User: Which surface of the target does this nanobody cover? The target is a putative restriction endonuclease domain-containing protein from Bacteroidota.

Target sequence: MDSFELKFPDKVLDSFTEEEFYLFCQQNRDLKFERTFDKRIIIMTPSGGLIGNKGMRIGARLDAWNEQTNLGYTFDSSTGFTLPNAAVRSPDASWVAKARWEALSLAEQERFPPICPDFIIELMSPSDRLSELHKKMEEYQSNGCRLGWLIDSAKRVTYIYRSEGMIENPFNKVLDGEMVLPGFSLNLTKIF

Starting nanobody: QVQLQESGGGVVGPGGSLRLACAFSGRSPSTYTIAWFRQTPGEERDFVAAILWSRGITSYGDFVEGRFTITRDNAKNTVNLQMNFLKPEDTADYYCAAEDVRSPTPGEPYWGQGTQVTVSS

Backbone model:
């Protein structure tokens, strides 16, 4: 998904509270926003049709697994999560373990929930730079994400992020949810 | 405190079999996912297999190709990994890991000390 930073004077950004950011997003519902740890505001543009199709197919498989197991909750690319470091991020697909989601109040669930997903998927678009997405995946990891997949369809490789480090997984090797998503697997050759 | 102790490693010829065991103690395993990982020198740990204790749901790394089977023993609080048709590339240190799936604030997994598997050509 293409993105760009909205420029503000630093003093304005520093005083911009989480509540004010949420209200700002609600007043601009035609746009999708992220917020960095250091309070910069990033605007996300709509995905192209190819990326939207592949993202939907991946999310549907994750959700089907979750319906069968009832181990947590799945979220699409429109969901903003407030991470422990105060960033607000919207992964292309995500999953939160049942106990963690249900420990949130209803009010927290209805806003940008203050939780880092246990599992996230980021799907690279042609305009994305790998170095920037690598940093974003490391941010998720340092904020509590236990398993992350960064899918590079152009190179046909997935970068798998765990607390032990990152590894590369070519598309001809099935992705597995491991201990985080027991029984979940994803064959990207069937999608790409 | 959760403690994990692996056993069953050893040396075997190609095509042979080994059975690894991971003893889970300190707490009930009932809310845990318990997994096996392996590591060769100079490489990151690689996922082998996992079992969700409560439901018996299993996962396997792609390289397993149906050769390994993970099971649980409720009476002994033990997770077993039956490894068949072993290949030289299966040579590694094998580690047991456990994570509480019902914790609202999950931390790092618990890890065992590891057990060496050597498949000599």
């Amino acid at each position: 998904m293409d993105s760009f930073e909205l420029k503000f004077p630093d003093k304005v950004l520093d005083s911009f509270t989480e509540e004010e950011f949420y209200l700002f997003c609600q007043q601009n519902r035609d746009l999708k926003f992220e917020r960095t740890f250091d309070k910069r505001i990033i605007i996300m543009t709509p995905s192209g049709g190819l990326i939207g199709n592949k993202g939907m197919r991946i999310g549907a498989r994750l959700d089907a697994w979750n319906e069968q197991t009832n181990l947590g909750y799945t979220f699409d690319s429109s969901t903003g999560f407030t991470l422990p470091n105060a960033a607000v991020r919207s992964p292309d697909a995500s999953w939160v373990a049942k106990a963690r989601w249900e420990a949130l109040s209803l009010a927290e669930q209805e806003r940008f929930p203050p939780i880092c997903p246990d599992f996230i998927i980021e799907l690279m678009s042609p305009s994305d730079r790998l170095s920037e997405l690598h940093k974003k995946m490391e941010e998720y990891q340092s904020n509590g994400c236990r398993l992350g997949w960064l899918i590079d369809s152009a190179k046909r490789v997935t970068y798998i992020y765990r607390s032990e480090g990152m590894i590369e997984n070519p598309f001809n090797k099935v992705l597995d949810g491991e201990m985080v998503l027991p029984g979940f697997s994803l064959n990207l050759t069937k999608i790409f | 405190q959760v403690q994990l102790q692996e056993s069953g490693g050893g040396v075997v010829g190609p095509g042979g079999s080994l059975r690894l065991a991971c003893a889970f103690s300190g707490r009930s395993p009932s809310t845990y996912t318990i997994a096996w990982f392996r590591q060769t020198p100079g490489e990151e740990r690689d996922f082998v297999a996992a079992i969700l204790w409560s439901r018996g749901i299993t996962s396997y790394g792609d390289f397993v190709e149906g050769r390994f089977t993970i099971t649980r023993d409720n009476a002994k609080n033990t997770v077993n990994l039956q490894m068949n048709f072993l290949k030289p590339e299966d040579t590694a240190d094998y580690y047991c890991a456990a994570e509480d799936v019902r914790s609202p604030t999950p931390g790092e997994p618990y890890w065992g000390q590891g057990t060496q598997v050597t498949v000599s050509s």

Reply: It covers mostly loops, including target Met179, Pro182 and Arg146, with helical Thr69 and Arg100 alongside. Numbering is sequential along each chain, without an antibody scheme. All structures and binding outcomes here are computed, not measured.

User: Each round mutates the best binder so far, the parent. Round 1 puts lysine in place of Arg55 and tyrosine in place of Ile57, in CDR2. Arg55 packs against target Thr69 and hydrogen-bonds to its backbone; Ile57 rests on target Pro182. True or false: variant and parent bind about equally?

Reply: False; the variant is predicted to bind better and becomes the parent. Lys55 only grazes target Thr69, which Tyr57 now covers, and binder Val101 and Arg102 reach target Pro182 and Leu71. The added packing may help, but neither mutation can be credited alone.

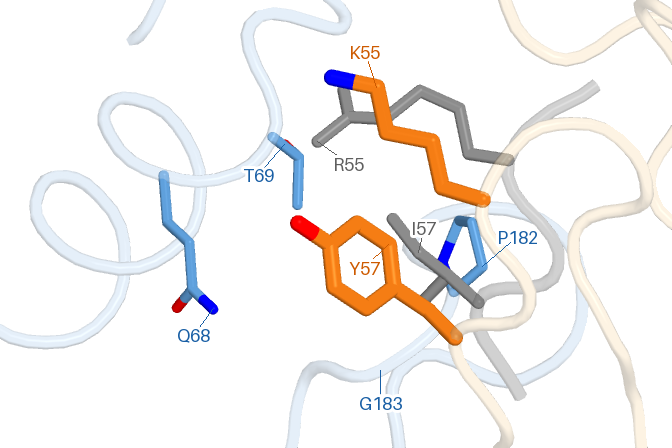
Lys55 and Tyr57 near target Gln68, Thr69, Pro182 and Gly183, with old side chains gray, new ones orange and target residues blue. Only one of the repeated predictions is pictured each time, with dashes for its possible hydrogen bonds; some don't hold up in repeat predictions, and the text doesn't count them.

User: Round 2 puts isoleucine in place of Tyr57, which covers target Thr69, and asparagine in place of CDR3's Arg102, which touches target Asn70, Leu71 and Ala99 near the like-charged Lys98. How do you rate that?

Reply: Neutral, most likely, so the parent stays. Both new residues make only faint contact, while binder Lys55 gains a hydrogen bond to the target's Gln68 backbone. Such gains, and relief of charge repulsion, may offset the lost packing.

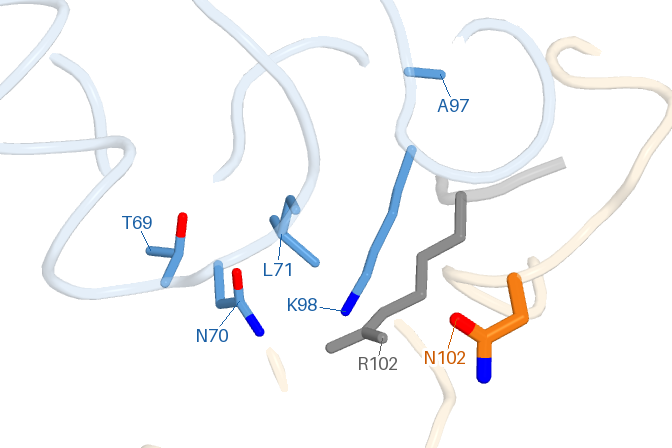
Asparagine in place of Arg102, near target Asn70, Leu71 and Lys98.

User: Round 3 has asparagine in place of Thr58, tyrosine in place of Ser59 and tyrosine in place of Glu108. Thr58 grazes target Gly183, Ser59 hydrogen-bonds to target Asp176 and the Gly183 backbone, and Glu108 has no steady partner. Does binding weaken or strengthen?

Reply: It weakens greatly in the prediction, with no reliable pose. Tyrosine may be too large for the serine's hydrogen-bonding site, though the other mutations could contribute.

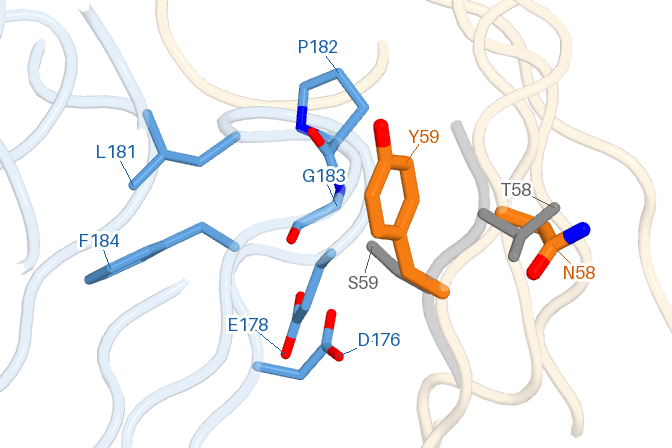
Tyr59 and Asn58, overlaid on the parent's pose, near target Asp176, Glu178 and Gly183.

User: Round 4 puts leucine in place of Ala50, leucine in place of Lys55 and phenylalanine in place of Tyr57. Ala50 touches target Met179, and the others sit by target Thr69. How does the variant fare?

Reply: It is predicted to fare far worse. Leu50 reaches target Glu178, Met179 and Pro182, and Leu55 and Phe57 pack on Thr69, but the pose shifts and binder Ser59 loses its bond to target Gly183. Extra bulk at position 50 may push the binder out of place.

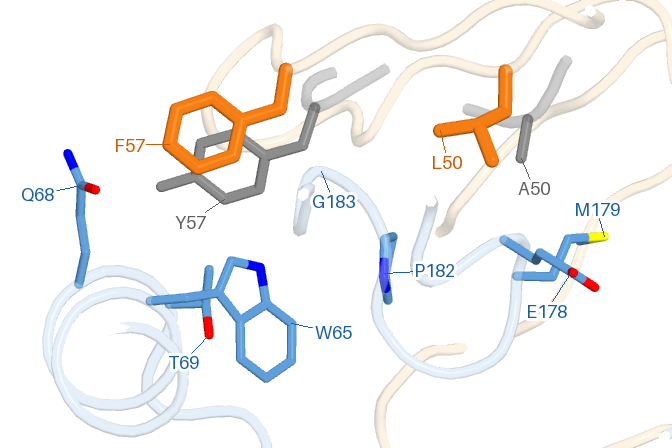
Phe57 and Leu50 near target Thr69, Glu178, Met179 and Pro182.

User: Round 5 has glutamate in place of CDR1's Ala35, which touches target Met179, and serine in place of CDR3's Glu99, which forms a salt bridge with target Arg146. Does it bind better?

Reply: No, predicted binding is far worse, and no dependable pose emerges. Putting a charge against methionine and removing a salt bridge are both plausible causes.

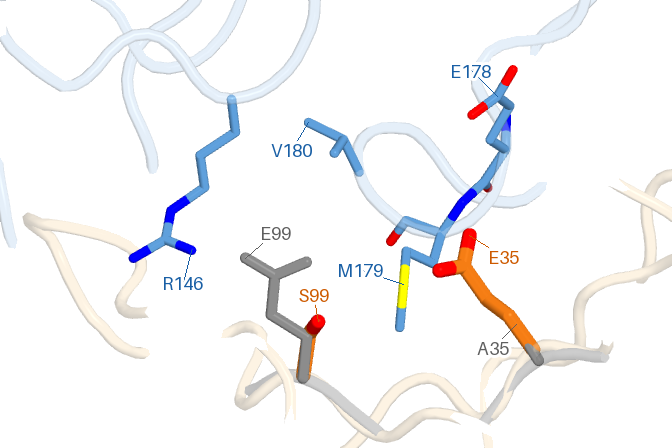
Glu35 and Ser99, overlaid on the parent's pose, near target Arg146 and Met179.

User: Round 6 puts phenylalanine in place of Glu99, tryptophan in place of Pro104 and glutamate in place of Thr105. Glu99 pairs with target Arg146, Pro104 touches target Ala97, Arg100 and Arg146, and Thr105 has no lasting contact. True or false: binding is about equal?

Reply: False; it is predicted to be far worse, and the binder cannot be placed with confidence. Losing the salt bridge is again a suspect, as is tryptophan's bulk.

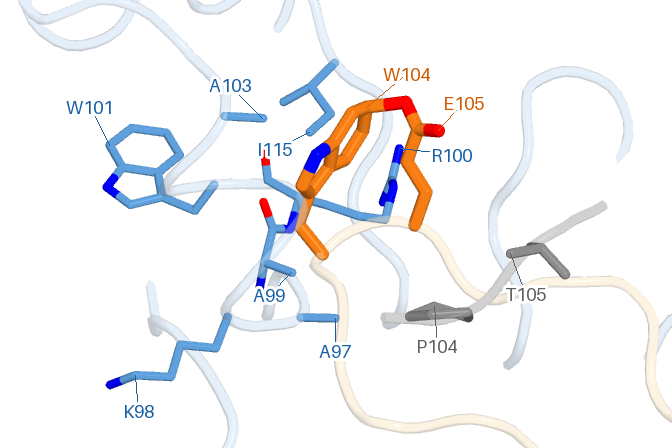
Trp104 and Glu105, overlaid on the parent's pose, near target Ala97, Ala99 and Arg100.

User: Round 7 has proline in place of Leu52, proline in place of Tyr57 and aspartate in place of Arg102. Leu52 packs on target Leu71 and Pro182, Tyr57 on Thr69, and Arg102 on Leu71. Your rating?

Reply: Harmful, most likely. Both prolines touch target Pro182 and Asp102 touches target Ala99, but positions 52 and 102 let go of target Leu71. That lost packing, or proline's constraint on the CDR2 backbone, could explain it.

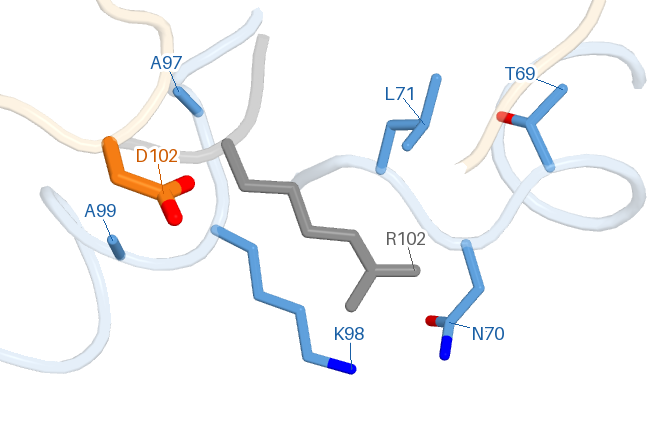
Aspartate in place of Arg102, near target Leu71, Lys98 and Ala99.

User: Round 8 puts tryptophan in place of Tyr57, which rests on target Thr69. Weaker or stronger?

Reply: Weaker, by prediction. Trp57 still touches Thr69, but binder Ala50, Leu52 and Ser59 lose contacts with target Met179, Leu71 and Gly183, respectively. The larger ring probably displaces its CDR2 neighbors.

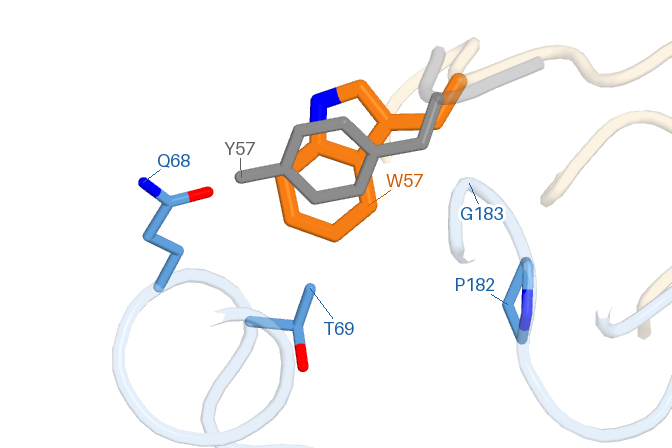
Tryptophan in place of Tyr57, near target Gln68, Thr69 and Pro182.

User: Round 9 has valine in place of Ala97 and isoleucine in place of Val101, in CDR3. Ala97 touches target Met179; Val101 touches target Leu71 and Pro182. How does it compare?

Reply: It fares far worse in the prediction. Both positions keep their partners, and binder Pro109 loses target Met179. The contacts explain little, though larger side chains may crowd a snug fit.

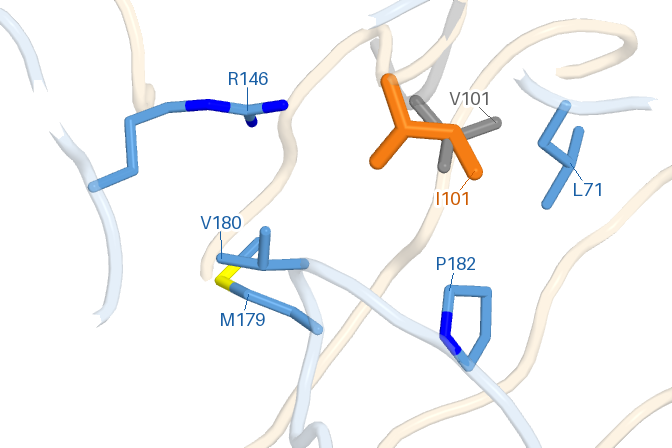
Isoleucine in place of Val101, near target Leu71, Met179 and Pro182.

User: Round 10 puts valine in place of Leu52, which spans target Leu71 and Pro182. Does binding improve?

Reply: No, predicted binding falls sharply. Val52 keeps Pro182 but misses Leu71, and binder Ser59 loses its bond to target Gly183. Leucine's extra length seems necessary to reach both hydrophobic partners.

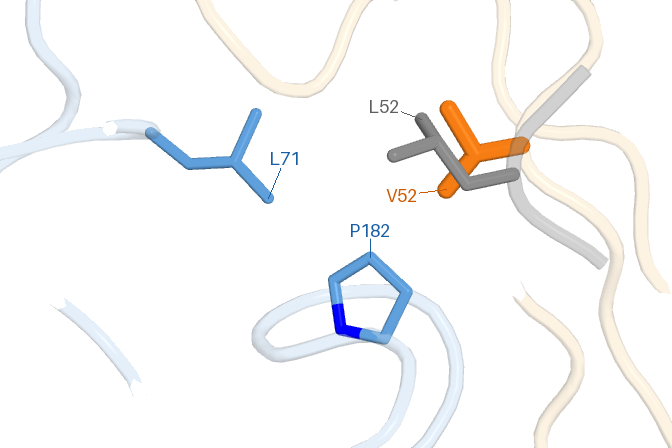
Valine in place of Leu52, near target Leu71 and Pro182.

User: Round 11 has threonine in place of that same Leu52, and alanine in place of Pro106, which lacks a steady contact in the parent. True or false: they bind about equally?

Reply: False; the variant is predicted to bind far worse. Ala106 finds no steady partner, and Thr52 touches only target Pro182. Proline, valine and threonine at 52 all miss target Leu71, which suggests that reach matters.

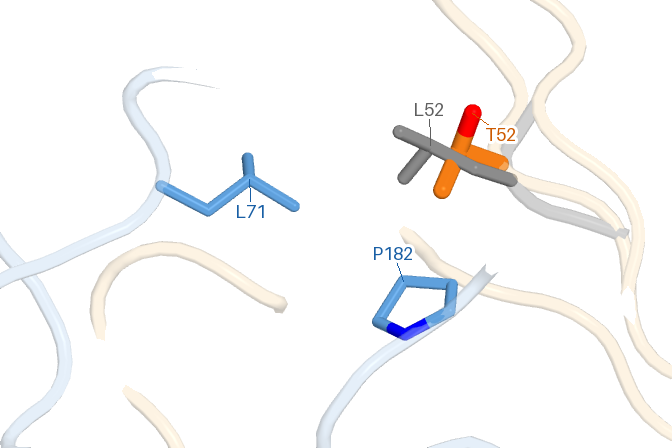
Threonine in place of Leu52, near target Leu71 and Pro182.

User: Round 12 puts methionine in place of CDR3's Ser103, which brushes target Ala99. How would you rate it?

Reply: Probably harmful. Met103 packs against Ala99, but binder Ala50 loses target Met179 and Ser59 loses its bond to target Asp176. The local gain seems to cost contacts elsewhere.

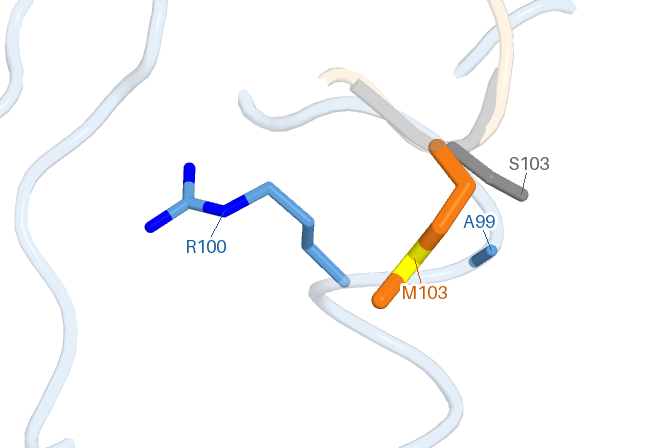
Methionine in place of Ser103, near target Ala99 and Arg100.

User: Round 13 has leucine in place of Pro104, which lies against target Ala97, Arg100 and Arg146. Does that weaken or strengthen binding?

Reply: It strengthens predicted binding, and the variant becomes the parent. Leu104 packs on target Ala99. Binder Thr33, Phe47 and Leu52 gain target Pro182, Met179 and Thr69, respectively, although binder Ala50 and Ala97 lose Met179. Removing proline may let CDR3 settle more favorably against the helix.

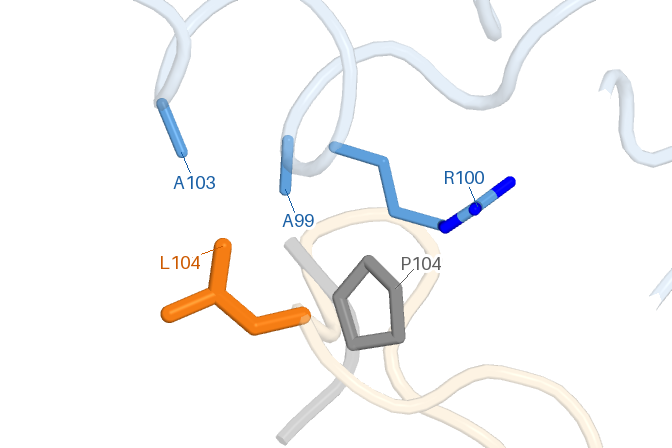
Leucine in place of Pro104, with the old binder overlaid on the new pose, near target Ala99, Arg100 and Ala103.

User: Round 14 puts valine in place of Thr58, which only skims target Gly183. How does it fare?

Reply: About equally in the prediction, so the parent stays. Val58 is just as peripheral, suggesting that threonine's hydroxyl contributes little.

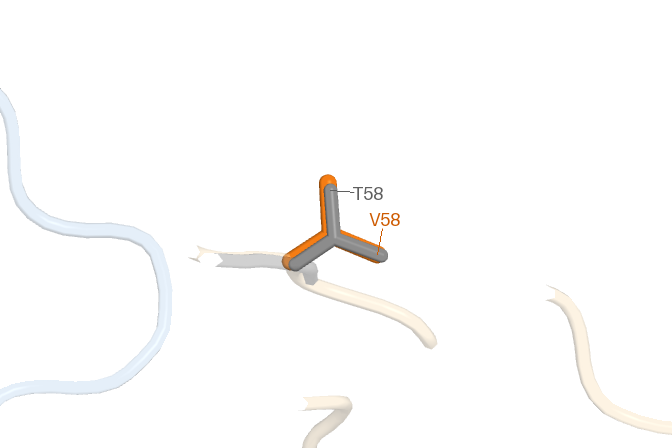
Valine in place of Thr58, with no target residue close enough to draw.

User: Round 15 has serine in place of Thr58, threonine in place of Val101 and leucine in place of Pro109. Thr58 skims target Gly183, Val101 touches target Leu71, and Pro109 now has no steady partner. Does it bind better?

Reply: Yes, predicted binding rises, making this the parent. Ser58 and Thr101 keep the old contacts, Leu109 packs on target Met179, and binder Ala50 regains it. Fuller enclosure of the methionine is a plausible reason, but no variant isolates Leu109.

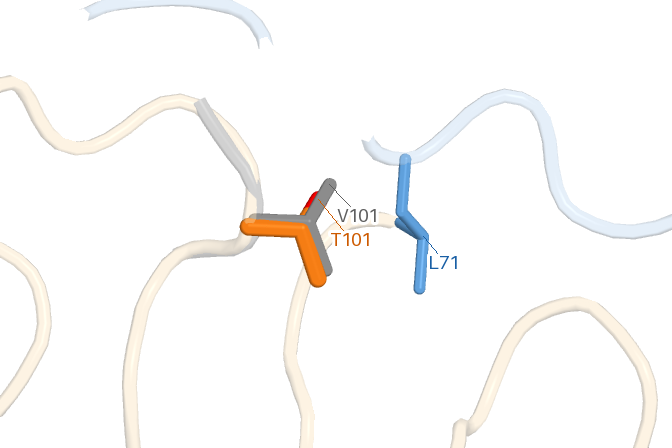
Threonine in place of Val101, near target Leu71.

User: Round 16 puts serine in place of Arg102, phenylalanine in place of Leu104 and isoleucine in place of Leu109. Arg102 now grazes target Ala99, Leu104 packs on it, and Leu109 touches target Met179. True or false: binding is about equal?

Reply: False; it is predicted to be far worse, with no trustworthy pose. Reshaping both leucines may spoil their fit, but the three effects cannot be separated.

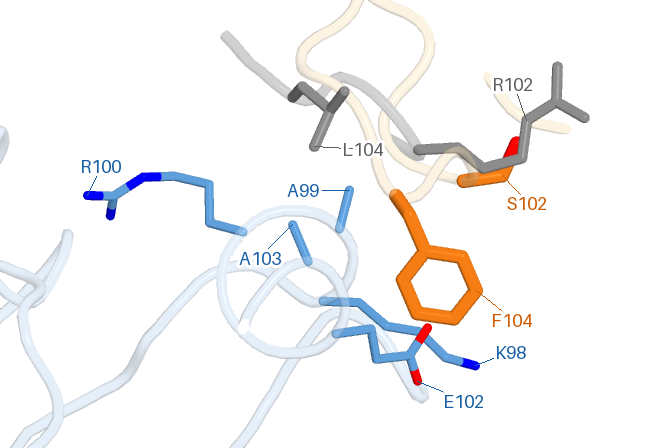
Phe104 and Ser102, overlaid on the parent's pose, near target Lys98, Ala99 and Arg100.

User: Which design is best overall?

Reply: The round 15 variant, carrying Lys55, Tyr57, Ser58, Thr101, Leu104 and Leu109. It is predicted to bind far better than the start, with a confidently modelled interface.

Final sequence: QVQLQESGGGVVGPGGSLRLACAFSGRSPSTYTIAWFRQTPGEERDFVAAILWSKGYSSYGDFVEGRFTITRDNAKNTVNLQMNFLKPEDTADYYCAAEDTRSLTPGELYWGQGTQVTVSS

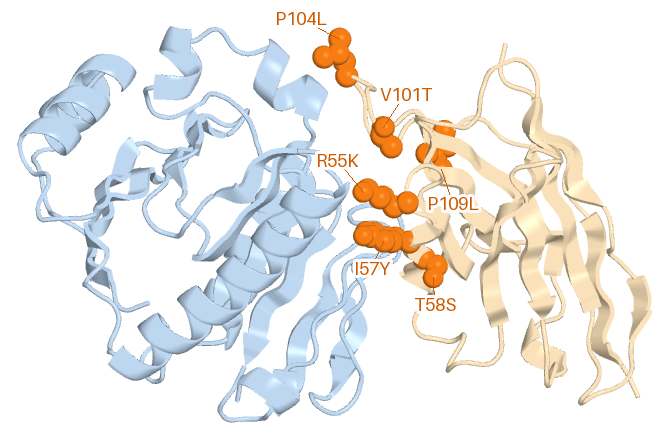
The final complex, with the target pale blue, the binder pale orange and side chains that differ from the start as orange spheres.

User: What does this target want from a binder?

Reply: The predictions favor a close, largely nonpolar enclosure of target Met179, formed by binder Thr33, Ala35, Phe37, Phe47, Ala50 and Leu109. They favor leucine at binder 52, spanning target Leu71 and Pro182, and leucine at 104 against target Ala99. Tyrosine at 57 suits target Thr69, though it may not be essential, and position 58 tolerates small substitutions.

The polar contacts worth keeping appear to be binder Glu99's salt bridge with target Arg146 and binder Ser59's hydrogen bonds to target Asp176 and Gly183, although both residues were changed only alongside others.

The clearest things to avoid in the binder are a shorter side chain at 52, tryptophan at 57 and methionine at 103. With less certainty, the predictions also disfavor aromatics at 104 and added bulk or charge at the small positions around target Met179.